Shaping a nanobody against a WbuC family cupin

A surface that mixes charged and oily side chains poses an awkward problem: a binder gains by covering the hydrophobic groups, but pays for any charge it strips of water without supplying a partner. This site, built largely from loops of a WbuC family cupin fold metalloprotein from Chitinivibrio alkaliphilus, was such a surface. All structures and binding outcomes here were computed, not measured.

Target sequence: MSMNDIFPKGIHPALEERLLRDSRNSHRRRSHYEIHDSLQDSTQRFLNIMQRDSYIPPHTHTSPGAWELFTLCRGAAEVLLFFDETSTISQRISLRSQRMPYFCEIPAGIAHSVYAQEDDTILLEIKPGPYTPKTRADQCAWAPSEESPQAKKFLQWLKTATIGDSY

Starting nanobody: QVQLVESGGGLVQAGGSLRLSCAASGSISGLINTGWYRQAPGKQRELVATIYPSGFPYYADSVKGRFTISRDNAKNTVYLQMNSLKPEDTAVYYCRHLFVIDDEKVAYWGQGTQVTVSS

Numbering is sequential along each chain, with no antibody scheme. In the starting model, the nanobody's N33, Y37 and R96 surrounded the target's D84. Its CDR2 aromatics lay against the target's F83, P107 and I110, while CDR3 reached the target's E85 and T135 to A137. Each variant was made from, and compared with, the best design so far, called the reference.

The first variant combined F to A at position 56, Y to K at 58 and K to T at 105, and predicted affinity fell sharply. The model could not place it with confidence. The mutations removed rings that had covered the target's F83, P107 and I110, along with a salt bridge to its E85, and any of these losses could have mattered.

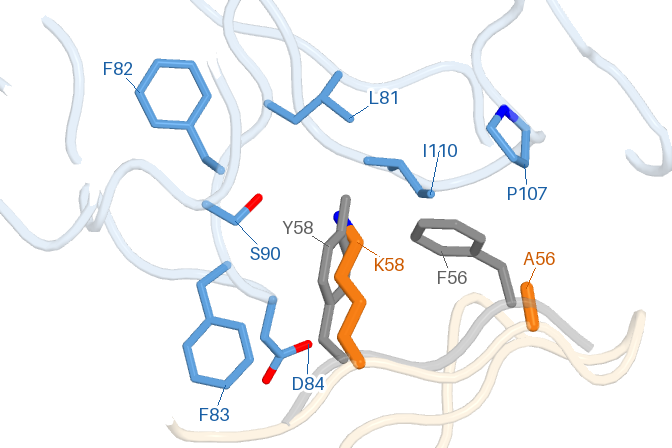
Y to K at 58 and F to A at 56, overlaid on the reference pose near target F83, P107 and I110, with old side chains gray, new ones orange and target residues blue. Only one of the repeated predictions is pictured each time, with dashes for its possible hydrogen bonds; the text follows the consensus of the predictions, so the two can differ.

With Y to R at position 52, Y to H at 58 and D to L at 103, the nanobody was far less likely to bind, by the model. No reliable pose emerged. Both tyrosines had rested on the target's I110, where more polar replacements plausibly fitted poorly.

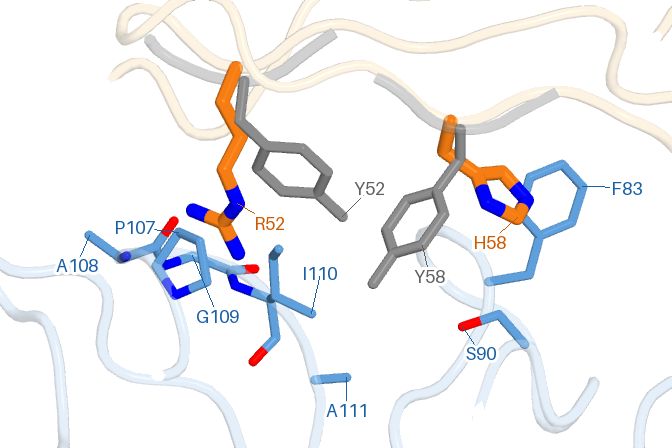
Y to H at 58 and Y to R at 52, overlaid on the reference pose near target F83, G109 and I110.

I to T at position 32, N to R at 33 and D to S at 103 greatly underperformed in silico, leaving the binding mode uncertain. In CDR1, I32 had packed against the target's T62, and N33 had hydrogen-bonded to its D84. Arginine complements an aspartate in charge, but may have been too long here.

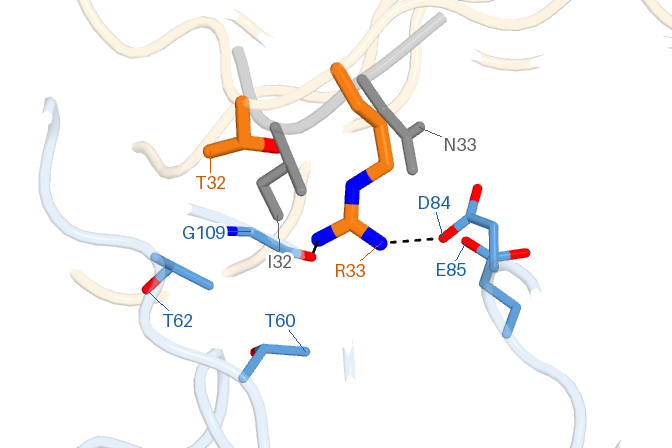
N to R at 33 and I to T at 32, with target T62, D84 and E85.

A variant carrying Y to V at position 59, D to I at 103 and E to S at 104 was predicted to bind far worse. It had no dependable pose. Serine could not reproduce the salt bridge from E104 to the target's R136, one possible cause.

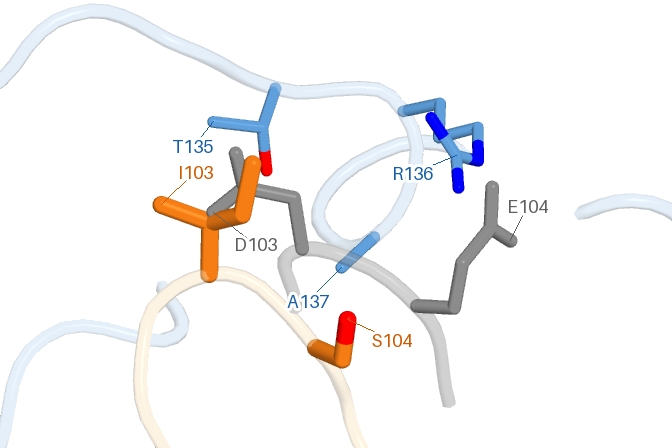
D to I at 103 and E to S at 104, with target T135, R136 and A137.

N to S at position 33 and P to T at 53 raised predicted affinity, and this variant became the reference. The serine only grazed the target's D84, and position 53 stayed out of steady contact, but the nanobody's K105 gained a hydrogen bond to target T60. The interface may have settled differently, though neither mutation could be credited alone.

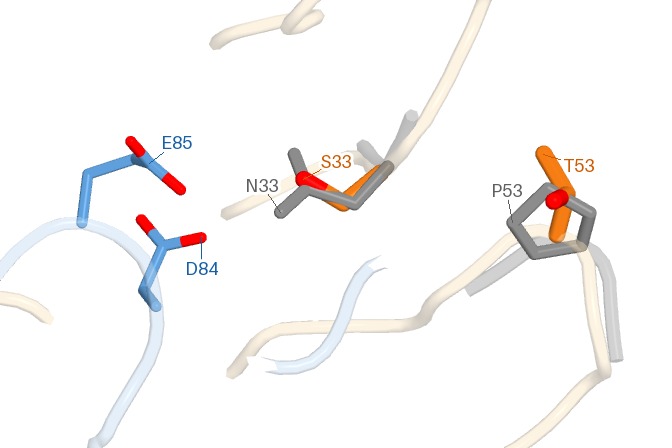
N to S at 33 and P to T at 53, with target D84 and E85.

Next came Y to M at position 58, Y to L at 59 and F to L at 99, which were expected to enhance affinity greatly and were all carried forward. M58 kept the tyrosine's contacts with target L81, F83, S90 and I110 and added F82, suggesting that a flexible chain followed this hydrophobic surface better than a ring. L59 still only brushed the target's F83, and L99 made no lasting contact, though either could have acted indirectly.

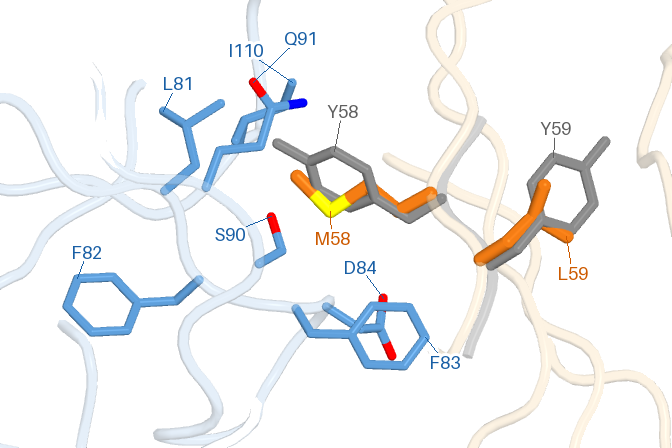
Y to M at 58 and Y to L at 59, with target L81, F82, F83 and I110.

Y to D at position 52, S to W at 54 and R to K at 96 made binding much less likely, by the model, and no convincing complex formed. An aspartate replacing the ring that had lain on target G109 and I110 would have been costly to bury. Tryptophan also added bulk where serine had skimmed target P107.

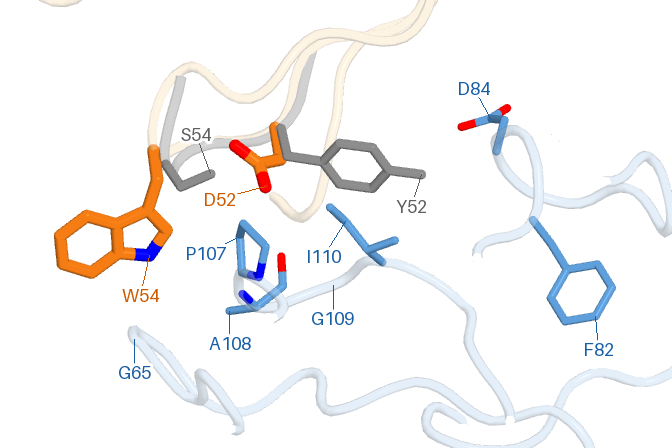
Y to D at 52 and S to W at 54, overlaid on the reference pose near target P107, G109 and I110.

I to L at position 28, L back to Y at 59 and A to P at 107 together outperformed the reference in silico and replaced it. Nanobody positions 28 and 107 made no steady target contact, 59 remained marginal, and T50 lost a hydrogen bond to the target's D84. The contacts did not explain the gain.

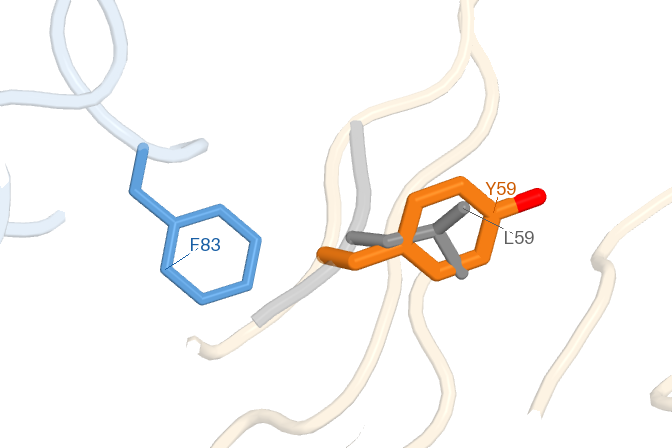
L to Y at 59, with target F83.

After S to D at position 33 and Y to Q at 59, predicted affinity dropped steeply, with no trustworthy pose. In the current reference, S33 hydrogen-bonded to the target's D84, so an aspartate there would probably have set two negative charges against each other.

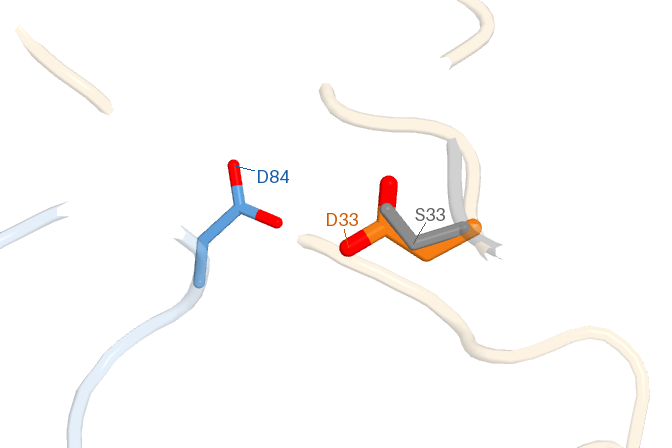
S to D at 33, overlaid on the reference pose beside target D84.

Pairing S to G at position 33 with R to H at 96 was expected to reduce affinity severely. The pose was again unresolved. Glycine has no hydroxyl and histidine is short and mostly neutral, so the target's D84 probably lost both a hydrogen bond and its salt bridge.

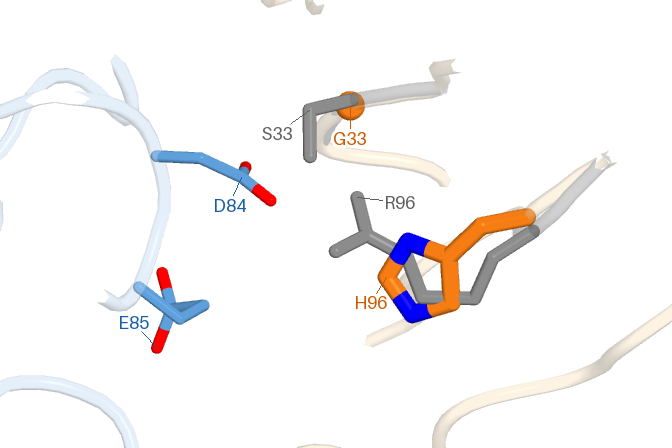
R to H at 96 and S to G at 33, overlaid on the reference pose near target D84 and E85.

The variant with R to K at position 96, D to L at 103 and E to K at 104 was predicted to bind worse. K96 preserved the salt bridge to target D84, although nanobody T50 no longer packed there, and L103 kept the backbone hydrogen bond to target A137. The clearest suspect was the charge reversal at 104, which ended the salt bridge to target R136.

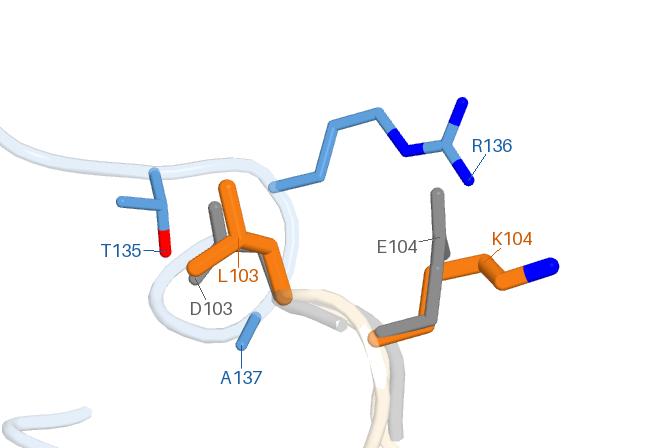
D to L at 103 and E to K at 104, with target T135, R136 and A137.

F to V at position 56 with M to L at 58 underperformed by a wide margin in silico. V56 still reached the target's P107 and I110, but L58 held only F83, giving up L81, F82, S90 and I110. Hydrophobicity alone seemed insufficient without methionine's reach.

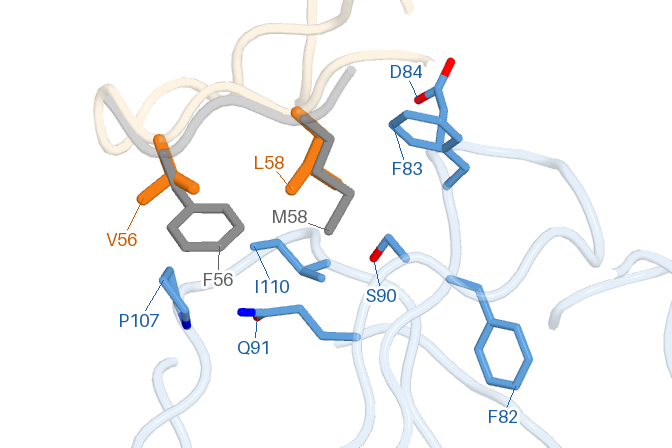
M to L at 58 and F to V at 56, with target F82, F83, P107 and I110.

Predicted affinity fell a long way with S to E at position 54, L to I at 98 and V to T at 100. I98 came off the target's E85, T100 scarcely met its T62 and A137, and E54 made only glancing contacts. The nanobody's S33 and K105 lost hydrogen bonds and M58 left target F82, suggesting that the whole interface had loosened.

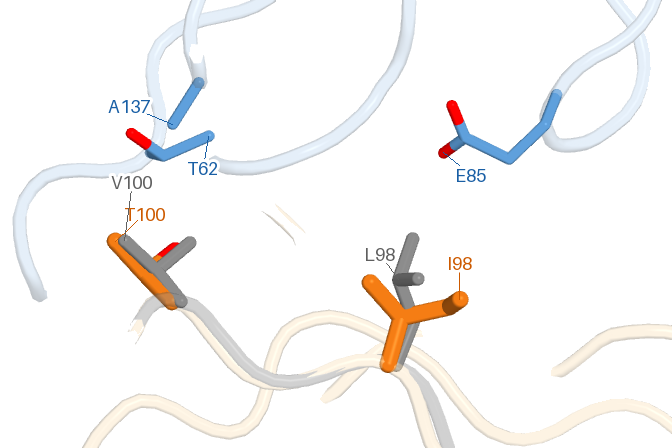
V to T at 100 and L to I at 98, with target T62, E85 and A137.

S to I at position 54 and L to R at 98 gave a design predicted to bind much worse. Yet I54 packed against the target's P107, and R98 formed salt bridges with its D84 and E85. Meanwhile nanobody F56 lost target P107, and M58 lost target L81 and F82. The new contacts apparently did not repay the disturbed hydrophobic packing.

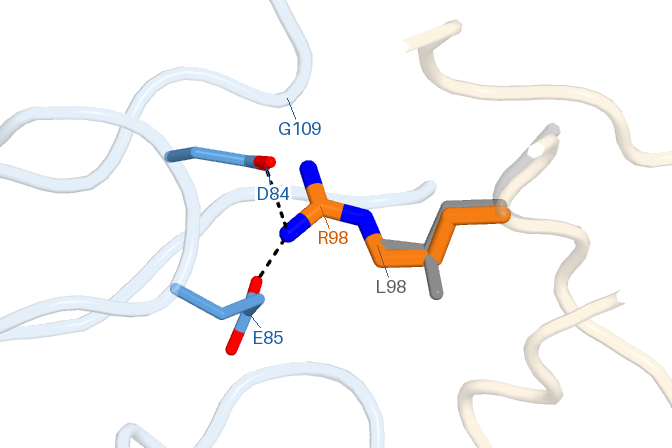
L to R at 98, with target D84 and E85.

With F to G at position 56 and L to I at 98, the design was far less likely to bind, by the model. This time I98 stayed on the target's E85, but glycine abandoned its P107 and I110. Nanobody M58 and A60 also lost packing, as though the phenylalanine had supported its neighbors.

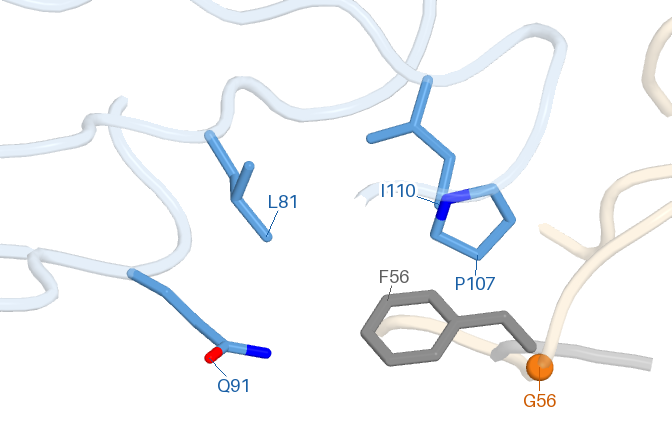
F to G at 56, with target L81, P107 and I110.

Y to K at position 52 and D to S at 103 were expected to reduce affinity greatly, and yielded no credible pose. Y52 had both covered target G109 and I110 and hydrogen-bonded to the backbone of target D84, a double role that lysine was unlikely to fill.

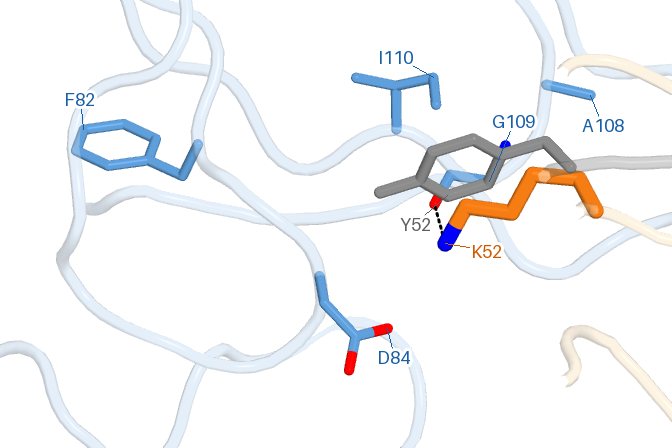
Y to K at 52, with target D84, G109 and I110.

Predicted affinity rose with S to T at position 33 and Y to W at 59, and both entered the reference. T33 only grazed the target's D84, and nanobody T50 regained its hydrogen bond to that aspartate while Y37 lost its own. W59 hardly met target F83, and M58 let go of target L81. These exchanges did not clearly account for the gain.

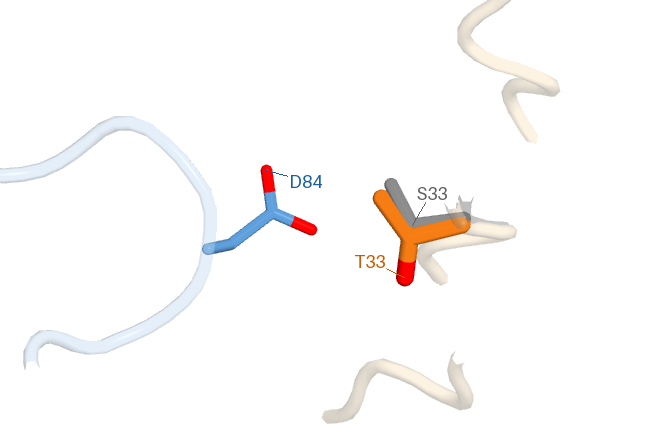
S to T at 33, with target D84.

M to F at position 58 and D to N at 103 strongly underperformed in silico. N103 retained the contacts with target T135 and A137. F58 traded target F82 for L81, and nanobody Y52 lost its hydrogen bond to the backbone of target D84. The rigid ring may have displaced CDR2, though the lost charge at 103 could also have counted.

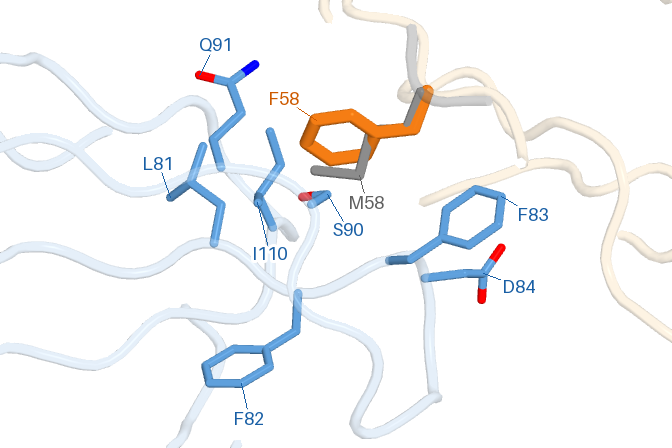
M to F at 58, with target L81, F82, F83 and I110.

The best design overall therefore carried L28, T33, T53, M58, W59, L99 and P107. It had a confidently modelled interface and was predicted to bind far better than the start.

Final nanobody: QVQLVESGGGLVQAGGSLRLSCAASGSLSGLITTGWYRQAPGKQRELVATIYTSGFPMWADSVKGRFTISRDNAKNTVYLQMNSLKPEDTAVYYCRHLLVIDDEKVPYWGQGTQVTVSS

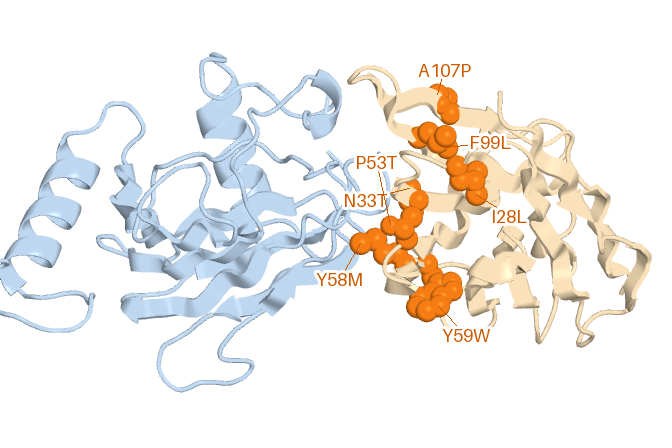
The final complex, with the target pale blue, the nanobody pale orange and side chains that differ from the start as orange spheres.

Mutations always came in groups, so the lessons for individual positions remain inferences. Over the target's hydrophobic patch of F82, F83, P107 and I110, the predictions favored aromatic Y52 and F56 beside a flexible M58, with framework L47 and A60 also on F83. For the target's D84, they favored a positive charge at 96, hydrogen bonds from T50 and Y52, and a small hydroxyl-bearing residue at 33. In CDR3, they favored hydrophobic L98 and V100, an acid at 104 for target R136, and a lysine at 105 for target E85. D103 bonded to target A137 through its backbone, but no variant that replaced it improved. The predictions argued against charged residues at 52, shrinking 56, replacing M58 with leucine or a ring, an acid at 33, and new salt bridges bought at the expense of CDR2 packing.